Researcher: What surface does the binder cover on this target, the N-terminal region of a Streptomyces bifunctional DNA primase/polymerase?

The target sequence is: MAGWAEHGVALLPLGVRFDALRVPGRLVHTAVGSDEPATVGAALRDWLHGPVVRDVRTGDGSGCYYALVAPYALCTPCAPWEESVGRLGAGTYLGVPRIGSQVSPVTFWAVRPEHPGHLCDPIRLAALLSTAETLDAVQP

The starting nanobody is: QLQLVESGGGLVQAGGSMRLSCAASRNIGDYLMGWHRQAPGKQRELVAKIAFGSPRYADSVKGRFTISRDNTKNTVYLQMNSLKVEDTAVYYCAALDIFTQEYYWGQGTQVTVSS

Modeller: It covers a mostly helical patch, formed by target residues I123 to A137 together with T30 and W47. The patch offers nonpolar side chains such as W47, L128 and L135, along with the charges of R124 and D136. Numbering runs sequentially along each chain, with no antibody scheme. However believable they seem, the structures and binding effects here are all computed, and none is measured.

Researcher: Each mutant is compared with the incumbent, the best design so far. What does Q101H in the binder's CDR3 do to the starting design?

Modeller: Its predicted effect is negative. Q101 has no stable contact with the target here, and the histidine mutant cannot be placed reliably, so the contacts leave the result unexplained.

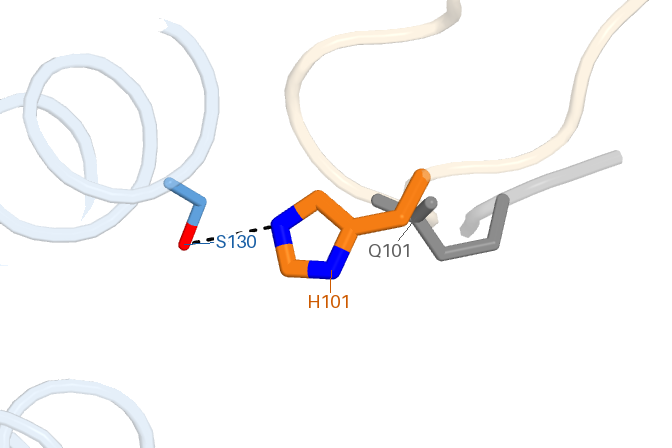
Q101H is shown near target S130, with the old side chain gray, the new one orange and target residues blue. Throughout, dashed lines are the polar contacts of just the one model drawn; the text goes by what most predictions agree on, which may be fewer bonds.

Researcher: What about D30E, in CDR1?

Modeller: The predicted effect is negative here too. Binder D30 forms a salt bridge with target R124. Glutamate keeps the charge but adds a methylene, which may spoil the spacing, though there is no trustworthy pose to confirm that.

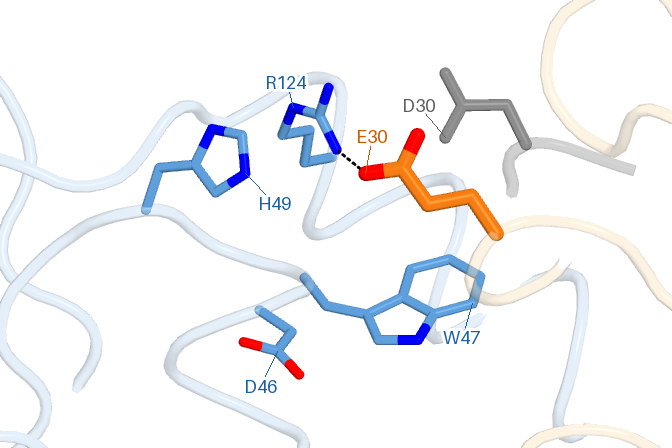
D30E is shown with target D46, W47, H49 and R124.

Researcher: And Y103E, in CDR3?

Modeller: That replacement has a negative predicted effect. It trades an aromatic ring for an acid, but Y103 has no lasting target contact to lose and the mutant's placement is uncertain. The cause is unclear.

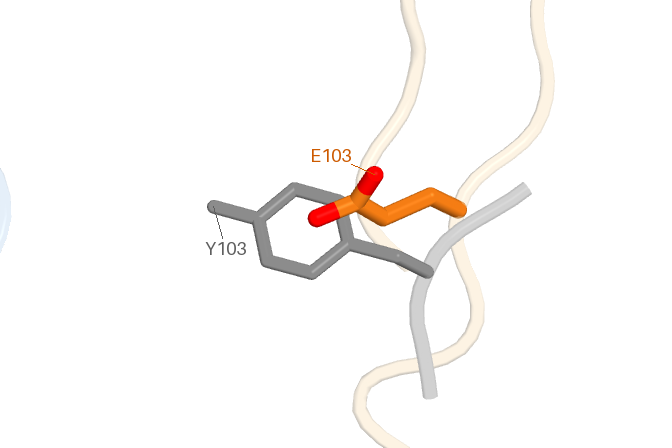
Y103E is shown with no target residue near enough to draw.

Researcher: How does F99V, in the same loop, fare?

Modeller: It comes out negative in the prediction. The binder's F99 ring rests against target I123, R124 and A127. Valine is probably too short to cover that stretch of helix, although the mutant gives no dependable pose.

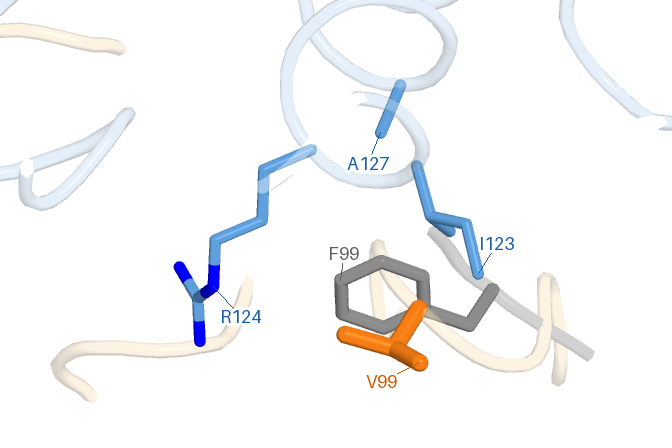
F99V is shown with target I123, R124 and A127.

Researcher: What happens with its neighbour, I98M?

Modeller: The predicted effect is strongly positive, and this mutant becomes the incumbent. I98 touches target W47 and A127, whereas M98 keeps only W47. Around it, binder D30 gains contact with W47, and binder F52 with target A31 and V32. Meanwhile binder L32 leaves target T134, and binder K49 loses its hydrogen bonds to the T134 and A137 backbone. Flexible, unbranched methionine may let the loops settle better around W47.

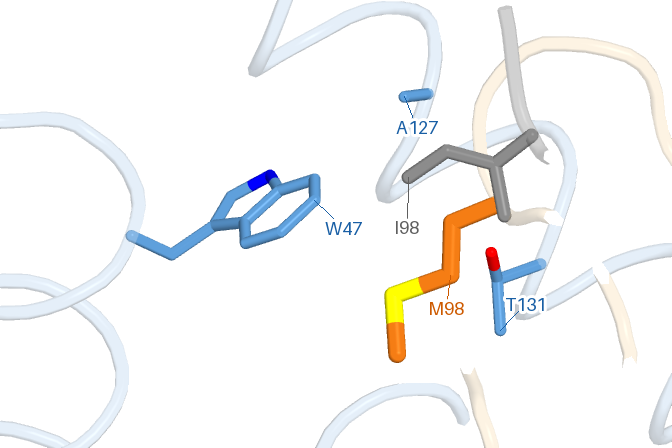
I98M is shown with target W47, A127 and T131.

Researcher: With M98 carried forward, what does D30I do?

Modeller: It has a large negative predicted effect. In the incumbent, D30 both lies against target W47 and pairs with R124. Isoleucine cannot form that salt bridge, and the mutant has no reliable placement. Taken with D30E, this suggests that both charge and length matter.

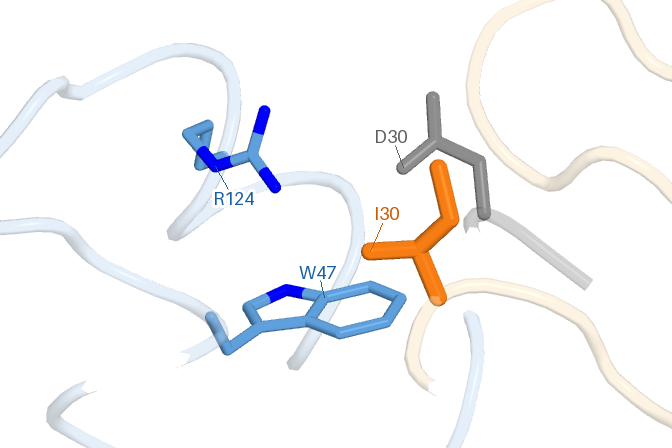
D30I is shown with target W47 and R124.

Researcher: And Q101H on this background?

Modeller: Again the predicted effect is negative. Binder Q101 now touches target S130 and hydrogen bonds to T131 and T134, while histidine only grazes S130. Binder L32, K49 and A51 regain contacts at target T134 and L135, and F52 loses V32. The rigid ring seems unable to stand in for glutamine's amide.

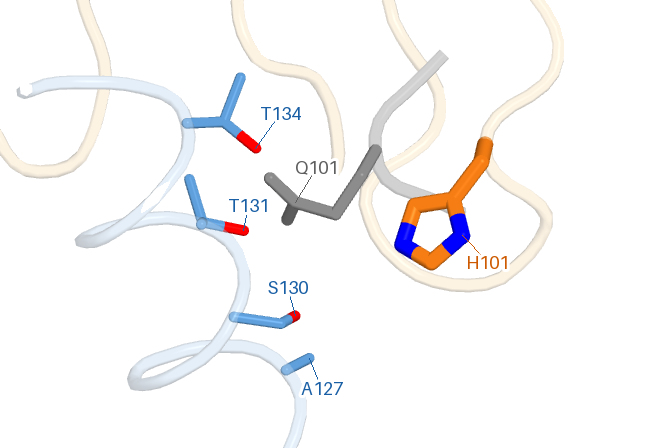
Q101H is shown with target A127, S130, T131 and T134.

Researcher: What about L96G, earlier in CDR3?

Modeller: The prediction shows a negative effect. L96 sits against target T134, and glycine has no side chain to do so. Binder L32 and K49 recover contacts around T134, but F52 loses target A31 and V32, and Q101 its packing with S130. Leucine may support the loop's shape as well as touching the target.

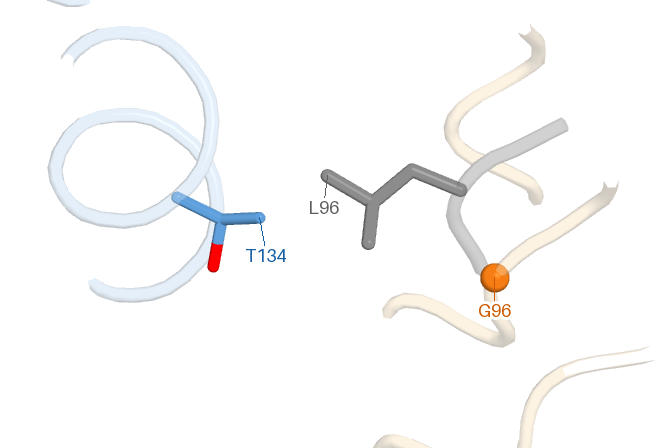
L96G is shown with target T134.

Researcher: How does F99V behave alongside M98?

Modeller: Its predicted effect remains negative. F99 here spans target W47, I123, R124 and A127, and valine keeps only W47. Binder L32 and K49 again gain contacts, while F52, L96 and Q101 lose some. This supports the idea that the position needs the ring's reach.

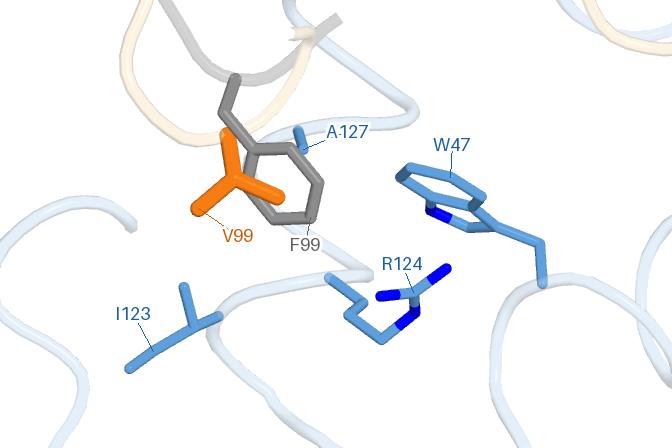
F99V is shown with target W47, I123, R124 and A127.

Researcher: What does Q101L give?

Modeller: A strongly negative predicted effect. Leucine is close to glutamine in size, but its side chain cannot hydrogen bond to target T131 or T134. That is a plausible cause, though the mutant's pose is too uncertain to inspect.

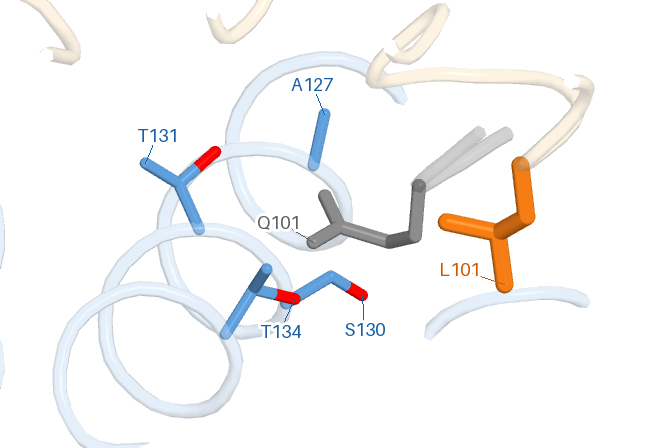
Q101L is shown with target A127, S130, T131 and T134.

Researcher: And R56N, in CDR2?

Modeller: The predicted effect is neutral, so the incumbent stays. Binder R56 hydrogen bonds to the backbone of target T30 and A31, and asparagine bonds to the backbone of G33 instead. In this pose, one backbone partner appears about as useful as another.

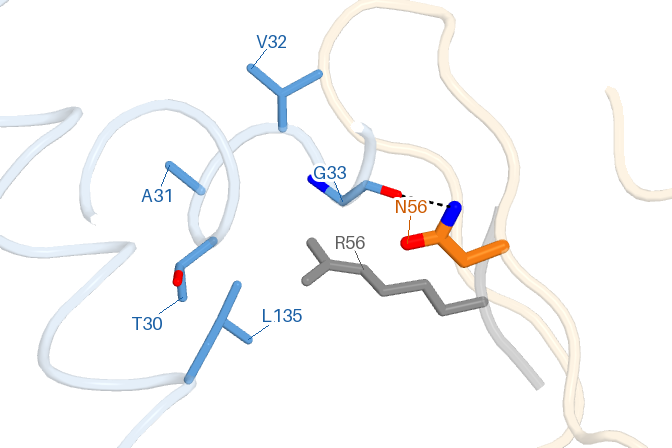
R56N is shown with target T30, A31, V32, G33 and L135.

Researcher: What comes of Y103I?

Modeller: A negative effect is predicted. Y103 only brushes target T134, and isoleucine makes no persistent contact. Binder R56 also loses its bond to the target T30 backbone. These small changes explain little, so the tyrosine may act indirectly, through the shape of CDR3.

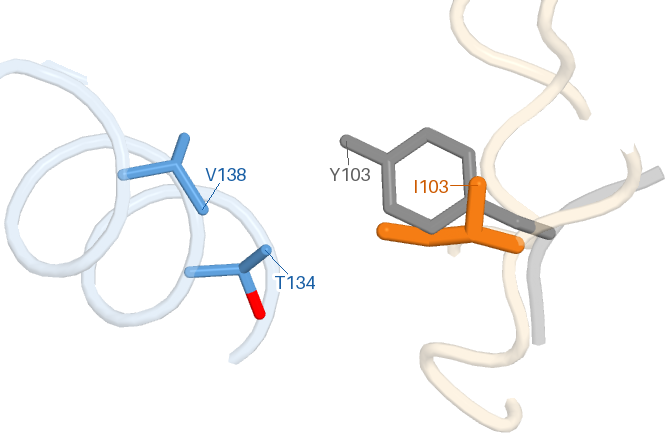
Y103I is shown with target T134 and V138.

Researcher: What about Q101G?

Modeller: The predicted effect is negative, and large. Glycine gives up the contacts with target S130, T131 and T134, although binder F52 picks up T131. The lost hydrogen bonds, perhaps with a looser loop, are the likely cost.

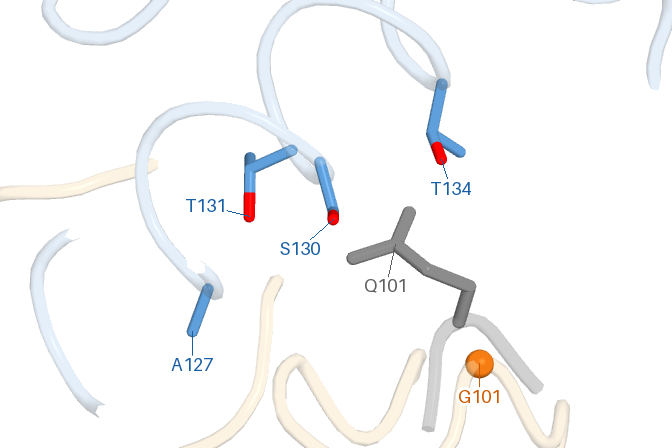
Q101G is shown with target A127, S130, T131 and T134.

Researcher: How does K49V, in CDR2, turn out?

Modeller: Essentially neutral in the prediction, and it is not carried forward. Binder K49 leans on target L135, which valine scarcely reaches, while binder S54 gains contact with target V32. The lysine lacks its backbone hydrogen bonds in this incumbent, so there may be little to lose.

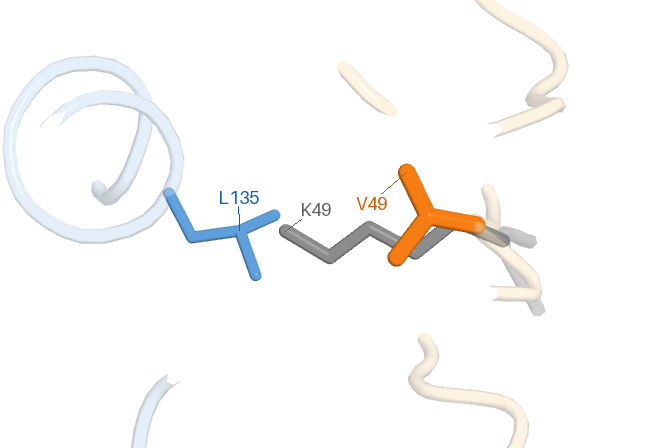
K49V is shown with target L135.

Researcher: And G53L, in the same loop?

Modeller: Its predicted effect is positive, making it the new incumbent. G53 has no steady partner, whereas L53 forms a backbone-to-backbone hydrogen bond with target V32. Binder L32 returns to target T134, and K49 bonds again to the T134 and A137 backbone. In exchange, binder S54 and R56 lose bonds to the V32 and T30 backbone, and L96 leaves T134. Since the new bond uses the main chain, leucine may help by restricting the loop's conformation.

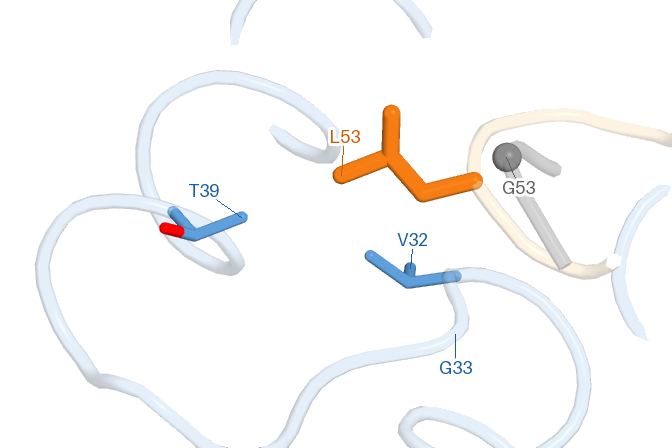
G53L is shown with target V32, G33 and T39, the old binder laid onto the new pose.

Researcher: With both L53 and M98 in place, what does F99Y do?

Modeller: The predicted effect is sharply negative. Phenylalanine contacts target W47, I123, R124 and A127, but tyrosine retains only I123, even as binder M98 gains target T131. The added hydroxyl probably fits poorly or is costly to bury, displacing the ring.

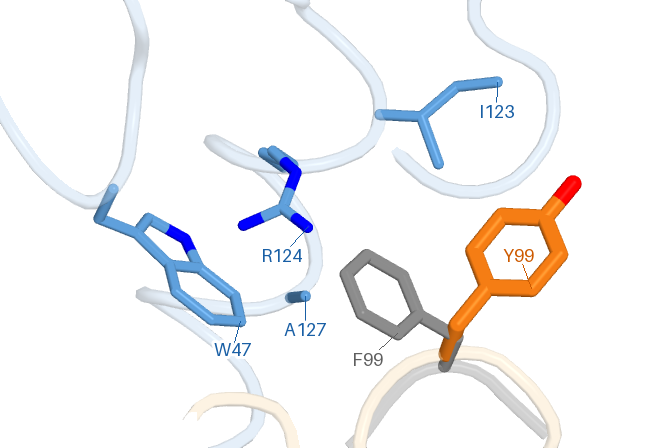
F99Y is shown with target W47, I123, R124 and A127.

Researcher: What about Q101Y?

Modeller: It has a negative predicted effect. In this incumbent Q101 hydrogen bonds to target S130. Tyrosine also makes that bond and adds packing against the same serine, so the contacts do not account for the outcome.

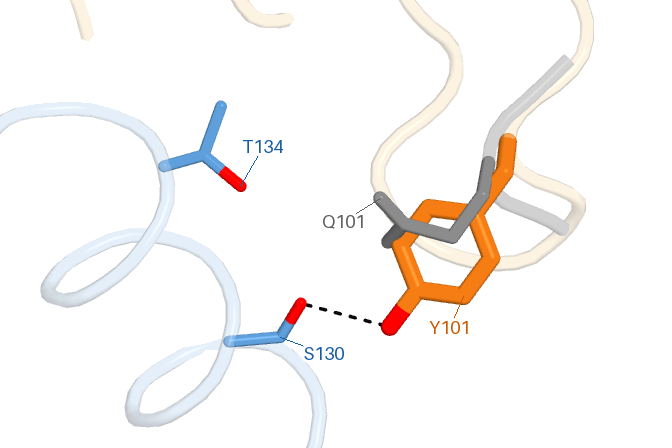
Q101Y is shown with target S130 and T134.

Researcher: And R56Q?

Modeller: The effect is predicted to be negative. Binder R56 now forms a salt bridge with target D136, lies along L135 and bonds to its backbone. Glutamine instead touches target G33, and the pose shifts. Binder F52, S54 and L96 gain contacts with target A43, V32 and T134 respectively, while L32 loses T134 and K49 loses T134 and L135. The contrast with R56N may reflect the background, since the arginine replaced there has no salt bridge.

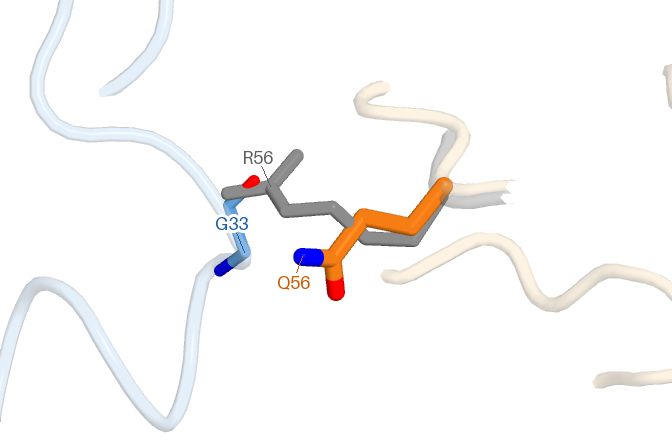
R56Q is shown with target G33, the old binder laid onto the new pose.

Researcher: Which design is best overall?

Modeller: The I98M/G53L mutant. Its predicted effect relative to the start is strongly positive, and its interface is modelled with confidence.

Its sequence is: QLQLVESGGGLVQAGGSMRLSCAASRNIGDYLMGWHRQAPGKQRELVAKIAFLSPRYADSVKGRFTISRDNTKNTVYLQMNSLKVEDTAVYYCAALDMFTQEYYWGQGTQVTVSS

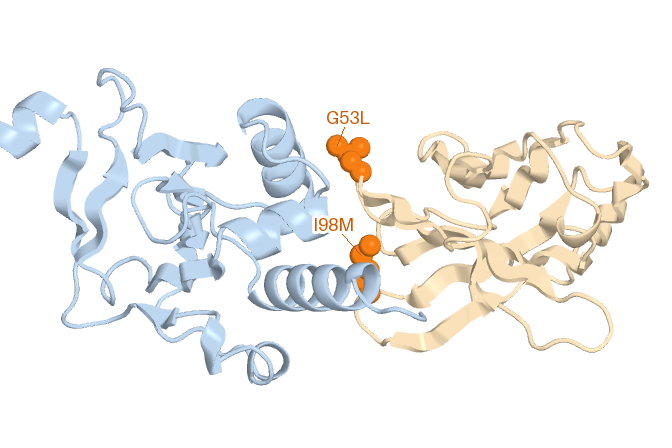
The whole final complex is shown with the target pale blue, the binder pale orange and the I98M/G53L side chains as orange spheres.

Researcher: So what does this target want from a binder?

Modeller: The predictions favor nonpolar cover around target W47, supplied by binder F52, a flexible M98 and a phenylalanine at 99 that also reaches I123, R124 and A127. Binder L32, K49 and A51 cover target L135, though L32, A51 and F52 are never replaced, so their roles rest on contacts alone. Leucine is preferred to glycine at binder position 53, where the backbone meets target V32.

Among polar residues, they favor a short acid at binder position 30 for target R124, arginine at 56 when it can reach target D136, and glutamine at 101 for the helix around S130. They disfavor valine or tyrosine at 99, a longer or uncharged side chain at 30, and rings, leucine or glycine at 101. Binder L96 and Y103 also look worth keeping, despite their modest contact with the target.